Client: The target is an ACT domain-containing protein from Anaerosphaera.

Target sequence: MVKQLTVFIENKPGSLHKVTEILGKNNINTVTFSLADTTDFGLLRMIVSDPERARECLKGELISTHLNDVIVVQTDRTSESMFKLVSACKDYNIQYMYVWSSRGEATGVVLKVTEGEEAEKLLKDLGFKVLNEKEAYLL

Starting minibinder: MSEKELKEAFEEMKKLYKRLEKIAKDSNAEEEIIIIYAEAIKIVKRFGGDPEIRKLHNKVQKLL

Modelled complex:
């Protein structure tokens, strides 16, 4: 599986800007992200080029983070491919997912599934292009 | 704000720190970490004027 960086964002102006500034100054590229809001703070979930180093840079600025195991699948850009992916996971609890368009015609999908190792193995066995860390971080 | 409420808030924050310390590096604990983080913020919103509460909250943030 791939390491996702989860950043806890304070609900005040400039919080997201500070995160992007720190990552930029440290030459850490963002592959994709999803921003979810809770009642009291934001959750910025990211695939970045160097998640361990990103965590250390943010920790030094008292910005709380967590490295989380996720599945990254590369598909084509068709609605049929998205349906097939979701249908393959129908017996699992998908906690969240988000998507991005990579260069060319490929679409990336980040999945958090409760039984992540089993779900990843199933997706590989079904012929989905499940990315490893090296592949995911270079997108 | 009573001394009793403040003492209870401090002990609660200590319990959150101990729970978090056990799981902060577990790559499958995101959901529980989010819960702990949210509980810590509720304490800080009510009692964040107290220096000892702020010190403990900083320690919680440093675990993450």
């Amino acid at each position: 599986m791939v390491k996702q960086l989860t950043v806890f964002i304070e609900n005040k102006p400039g919080s997201l800007h500070k995160v992007t500034e720190i990552l930029g100054k440290n030459n850490i590229n963002t592959v994709t992200f999803s921003l979810a809001d809770t009642t009291d703070f934001g959750l910025l979930r990211m695939i970045v080029s160097d998640p361990e180093r990103a965590r250390e840079c943010l920790k030094g600025e008292l910005i709380s983070t967590h490295l989380n195991d996720v599945i990254v699948v590369q598909t084509d850009r068709t609605s049929e491919s998205m349906f097939k992916l979701v249908s393959a996971c129908k017996d699992y609890n998908i906690q969240y997912m988000y998507v991005w368009s990579s260069r060319g015609e490929a679409t990336g999908v980040v999945l958090k599934v409760t039984e992540g190792e089993e779900a990843e193995k199933l997706l590989k066995d079904l012929g989905f292009k499940v990315l490893n860390e090296k592949e995911a971080y270079l997108l | 704000m009573s001394e009793k409420e403040l003492k209870e808030a401090f002990e609660e924050m200590k319990k959150l720190y101990k729970r978090l310390e056990k799981i902060a590096k577990d790559s499958n604990a995101e959901e529980e970490i989010i819960i702990i983080y949210a509980e810590a913020i509720k304490i800080v919103k009510r009692f964040g004027g107290d220096p000892e509460i702020r010190k403990l909250h900083n320690k919680v943030q440093k675990l993450l």

Consultant: Every structure and binding effect described here is predicted by computation, not measured.

Client: What happens if the binder swaps I to L at position 34 and Q to P at 61?

Consultant: That variant is inferior by the score. In helix 2, L34 keeps the old contacts with target F8, F41 and L43. P61 trades a hydrogen bond to target S64 for packing nearby, but proline may strain helix 3. Binder A38 and I41 also leave target F41.

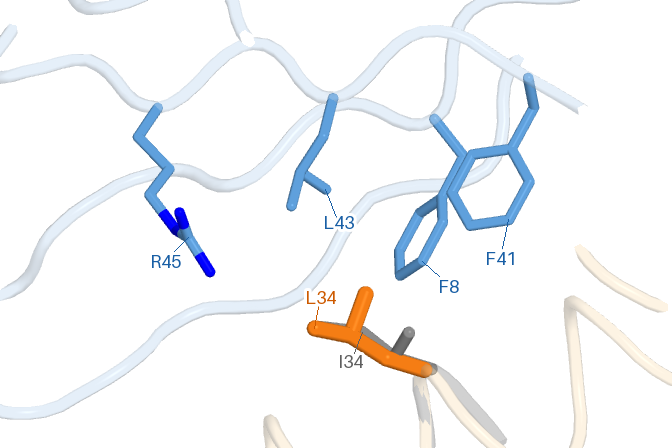
I to L at position 34 near target F8, F41 and L43, with old side chains gray, new ones orange and the target blue. Dashes in these pictures mark polar contacts in a single prediction; the text counts only contacts that most of the models share.

Client: And N to F at position 28, with Y to Q at 37?

Consultant: By the score, it is inferior, and the binder sits differently. Loop residue 28, previously just grazing the target, now rests against its Q95, V113 and T114. Position 37 gives up aromatic packing on target F8 and F41 for hydrogen bonds to S64 and T65, perhaps a poor exchange.

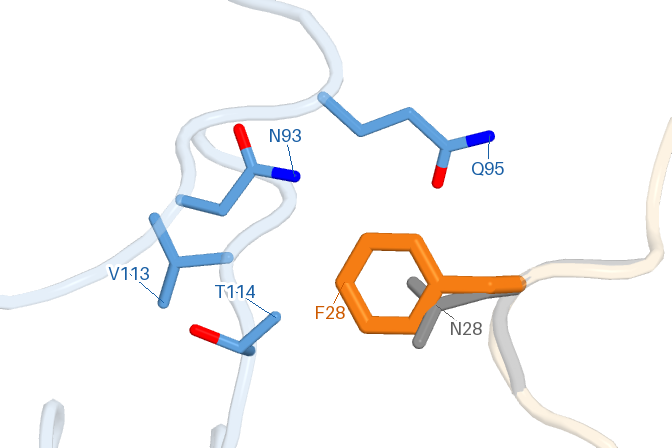
N to F at position 28 near target Q95, V113 and T114, with the old binder overlaid on the new pose.

Client: What about I to F at position 34 and L to M at 64?

Consultant: This too is inferior by the score. The larger F34 additionally reaches target T6, T65 and H66, while terminal M64 still pairs with the backbone of target T65. Binder S27 loses its backbone pairing with target D69, which may offset the added packing.

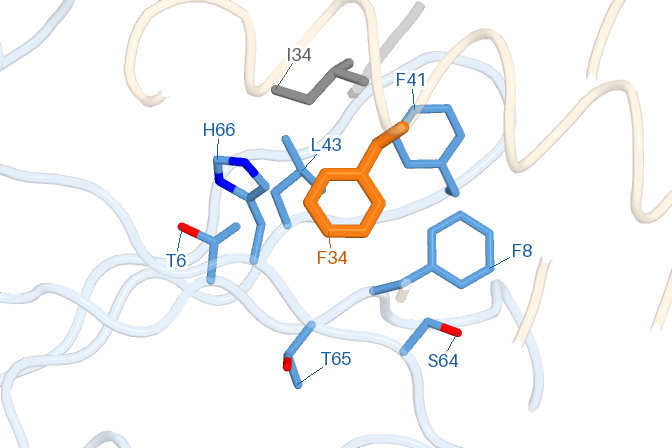
I to F at position 34 among target T6, F8, F41, L43 and H66.

Client: K to R at position 42, plus K to E at 62?

Consultant: The score is essentially unchanged, so the starting design stays. R42 turns a faint contact with target D40 into a salt bridge, without evident benefit. Position 62 bonds to target K59 through its backbone, which may explain why reversing its charge is tolerated.

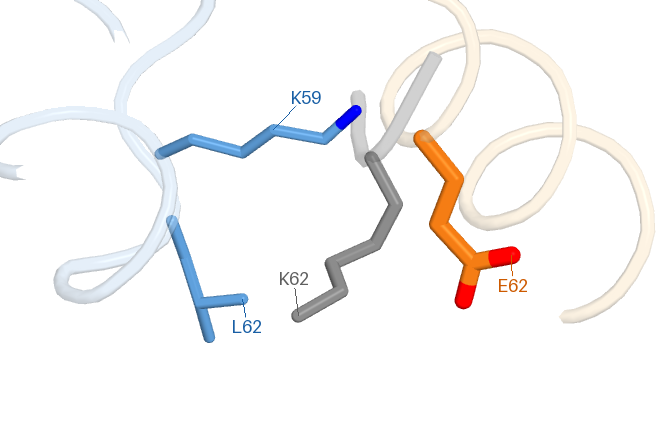
K to E at position 62 beside target K59 and L62.

Client: How do S to N at position 27 and L to V at 64 fare?

Consultant: The variant is superior by the score and becomes the best design so far. Loop residue N27 hydrogen-bonds to the backbone of target D69 and adds a bond to K112, and binder N28 gains bonds to target Q95 and T114. V64's backbone bonds to target H66 instead of T65. The pose shifts, moving binder Y37 from target F8 and F41 to K59 and S64. Better loop anchoring may explain the gain, but neither swap is isolated.

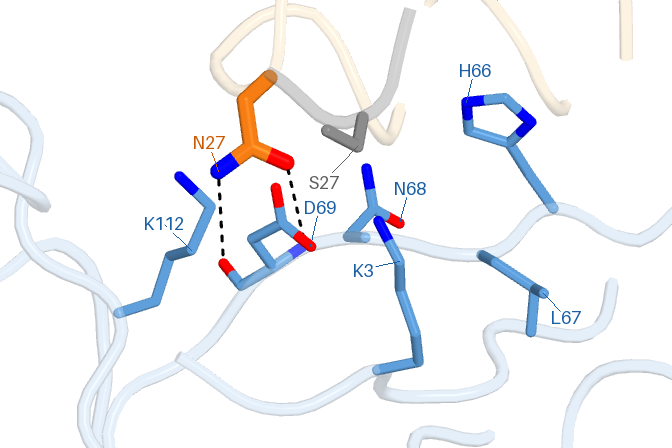
S to N at position 27 near target N68, D69 and K112.

Client: From there, I to V at position 34 and Y to F at 37?

Consultant: That is far inferior by the score. The shorter V34 loses target F8 and L43, keeping T6, T65 and H66. F37 lacks tyrosine's hydroxyl but packs as before, and binder V64 loses its bond to target H66. These changes don't readily explain so large a drop.

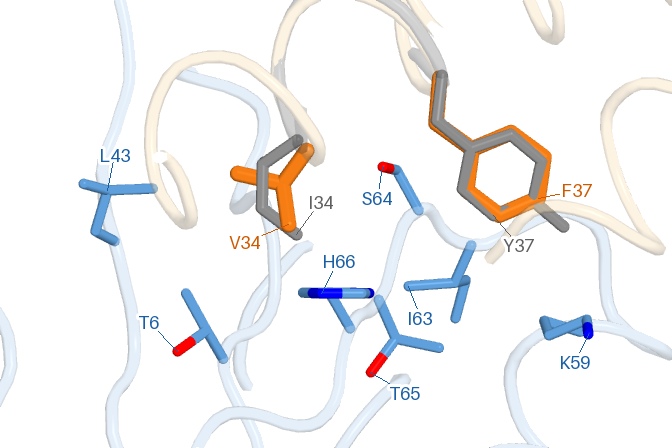
I to V at position 34 and Y to F at 37 near target T6, L43, K59 and S64.

Client: Take N to S at position 27, N to D at 28, I to V at 41 and Q to K at 61.

Consultant: The score rates it far inferior. S27 bonds to target D69, but no longer to its backbone. D28 forms a salt bridge with target K112, yet loses Q95 and T114 and approaches the negative D69, suggesting neutral amides suit this loop. V41 leaves target L62, I63 and S64, and K61 leaves target K59 for E10.

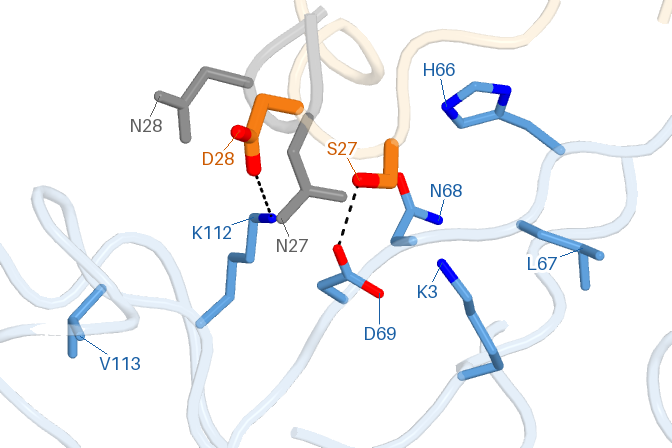
N to S at position 27 and N to D at 28 near target N68, D69 and K112.

Client: What of A to N at position 24, E to Y at 30, I to Y at 33 and Y to N at 37?

Consultant: Together they are far inferior by the score. In helix 2, E30 hydrogen-bonded to target Q4, T6 and Y96 and formed a salt bridge with R45. Uncharged Y30 keeps only the Y96 bond among these, a plausible cost. N24 and Y33 make no lasting contact, N37 loses target K59, and binder N27 lets go of the target.

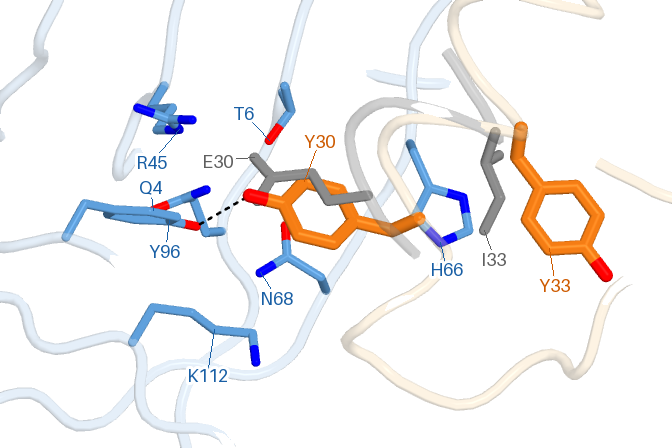
E to Y at position 30 and I to Y at 33 near target T6, R45, H66 and Y96.

Client: Y to G at position 37, with Q to P at 61?

Consultant: Far inferior by the score, with no reliable placement on the target. Both original residues touched target K59. Glycine and proline also tend to destabilize helices, so the fold may suffer.

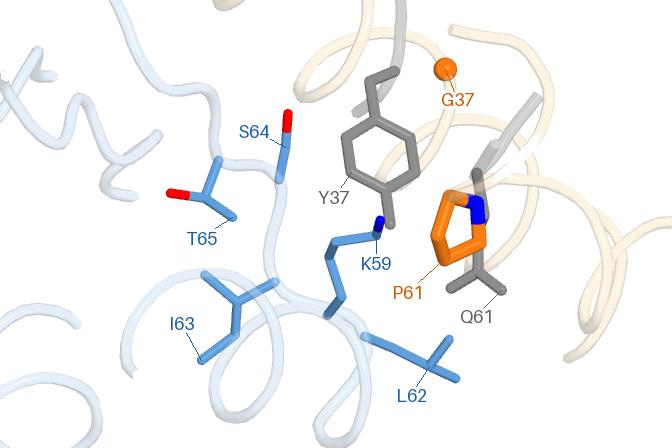
Y to G at position 37 and Q to P at 61, overlaid on the earlier pose near target K59 and S64.

Client: Consider E to V at position 31, I to V at 34, Y to D at 37 and Q to A at 61.

Consultant: By the score, this is far inferior, and its pose is too uncertain to read. The original residues touched target L43, F8 and K59, among others. Replacing Y37's broad ring with a small charged group is one possible cause.

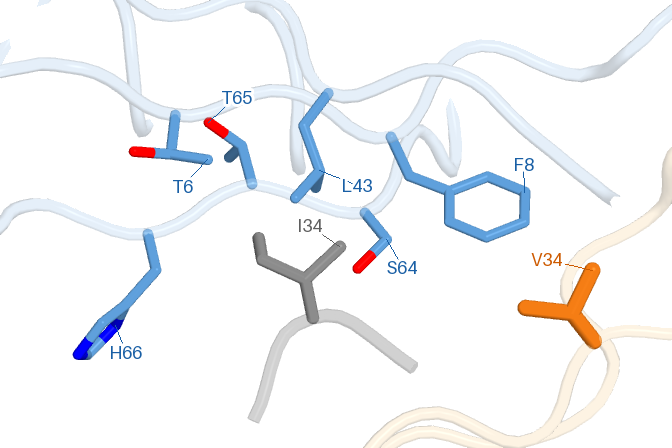
I to V at position 34, overlaid on the earlier pose near target T6, F8 and L43.

Client: And E to D at position 31, with Y to V at 37?

Consultant: The result is far inferior by the score. D31 keeps target L43 and adds a salt bridge with R45, but the smaller V37 loses target K59. Binder E30 also loses its bonds to target Q4 and T6, which may outweigh the new bridge.

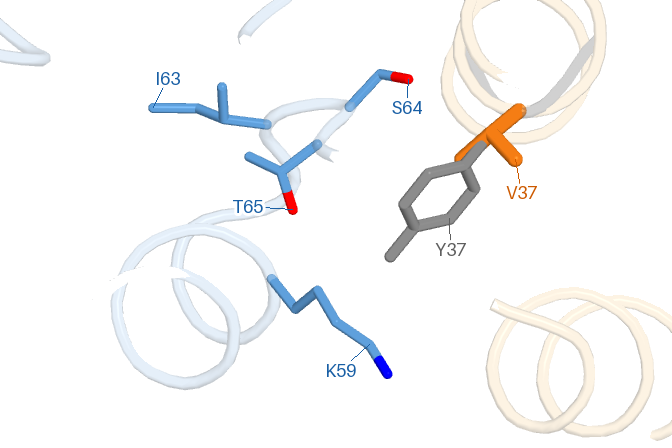
Y to V at position 37 near target K59 and S64.

Client: N to D at position 28 and E to Y at 30?

Consultant: That pair scores as far inferior, and no dependable pose emerges. It probably disrupts two polar networks at once: N28's with target Q95, K112 and T114, and E30's around target R45.

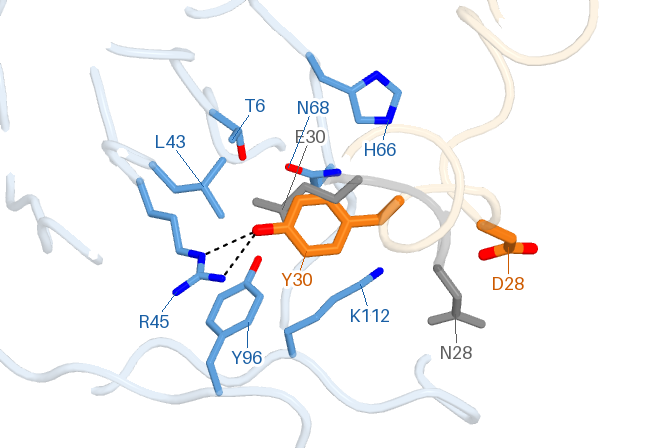
E to Y at position 30 and N to D at 28 near target R45, Y96 and K112.

Client: What about E to R at position 30 and E to D at 31?

Consultant: It is far inferior by the score, with the docking unresolved. R30 would put a positive charge where glutamate paired with target R45, so repulsion is plausible. D31 also shortens a side chain that rested on target L43.

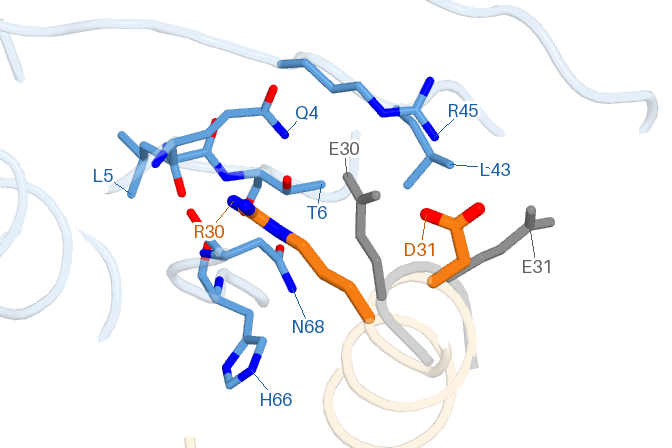
E to R at position 30 and E to D at 31, overlaid on the earlier pose near target L43 and R45.

Client: Take K to R at position 4, I to V at 34, I to L at 36 and Q to T at 61.

Consultant: This variant is superior by the score and is now the best design so far. Positions 4 and 36 stay off the interface, and T61 retains glutamine's contacts with target K59. V34 again loses target F8 and L43, but binder I35 now packs against F8, perhaps compensating. Valine is evidently acceptable at 34 here, with Y37 retained, though no single swap can be credited.

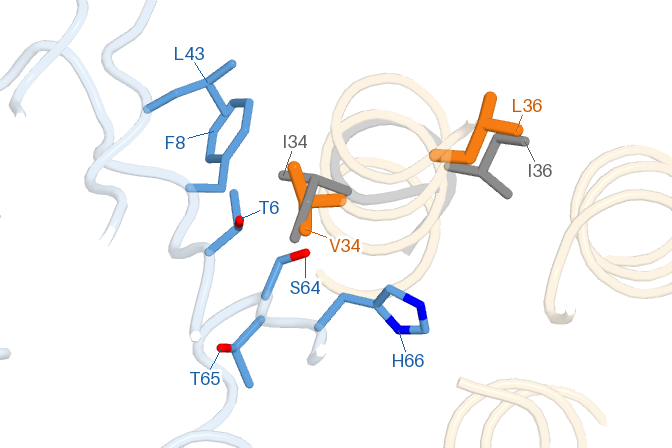
I to V at position 34 and I to L at 36 near target T6, F8 and H66.

Client: From that design, N to L at position 28 and V to H at 64?

Consultant: The score makes it far inferior, and the binder's placement is uncertain. Leucine's side chain cannot make N28's hydrogen bonds, a likely cost. V64 bonded to target H66 through its backbone, so histidine's effect is less clear.

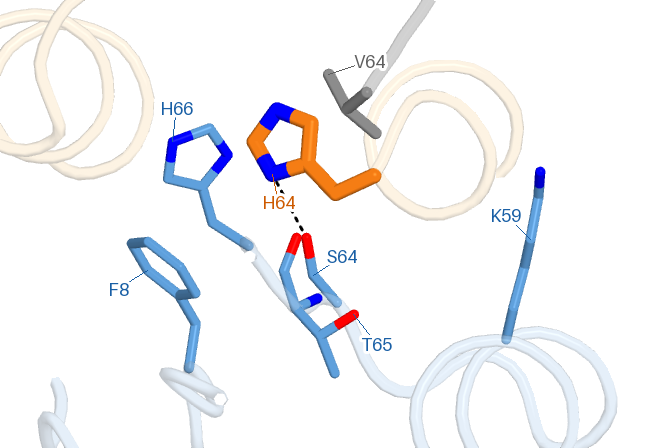
V to H at position 64 near target S64, T65 and H66.

Client: And N to H at position 28, with V to H at 34?

Consultant: Far inferior by the score, without a trustworthy pose. H28 may not reproduce asparagine's hydrogen bonds, and a polar ring may fit poorly where V34 nestled against target T6, T65 and H66.

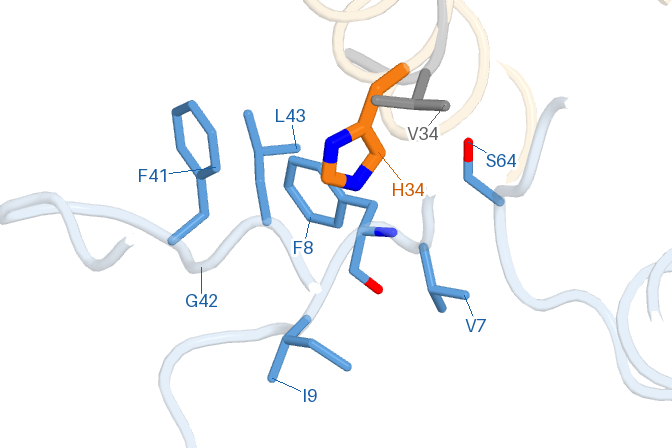
V to H at position 34, overlaid on the earlier pose near target F8, L43 and S64.

Client: Which design is best overall?

Consultant: The one carrying R4, N27, V34, L36, T61 and V64. It is far superior to the start by the score, and its interface is confidently predicted.

Final sequence: MSERELKEAFEEMKKLYKRLEKIAKDNNAEEEIVILYAEAIKIVKRFGGDPEIRKLHNKVTKLV

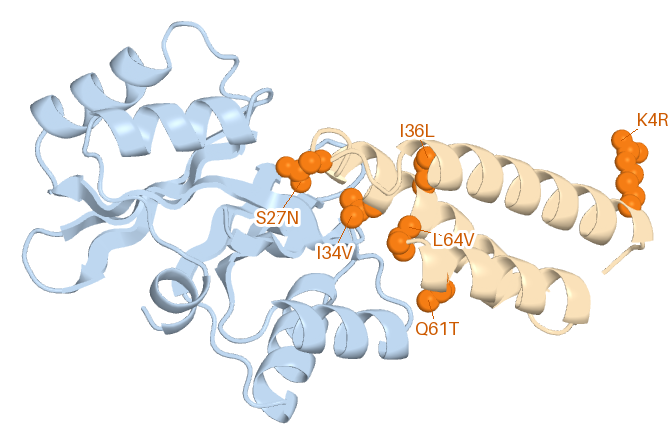
The final complex, with the target pale blue, the binder pale orange and side chains changed from the start as orange spheres.

Client: What does this target want from a binder?

Consultant: The predictions favor asparagines at binder positions 27 and 28, hydrogen-bonding to target D69, Q95, K112 and T114, and glutamate at 30, linking target Q4, T6, R45 and Y96. Helix 2 supplies the packing: a compact hydrophobic residue at 34 against target T6, T65 and H66, isoleucine at 35 on F8 and F41, tyrosine at 37 on K59 and S64, and isoleucine at 41 on L62 and I63. Positions 61 and 64 add backbone bonds, with threonine and valine serving well.

Since the swaps all came in groups, the cautions are inferences. The predictions disfavor replacing N28 or Y37, losing the negative charge at 30, and putting proline at 61.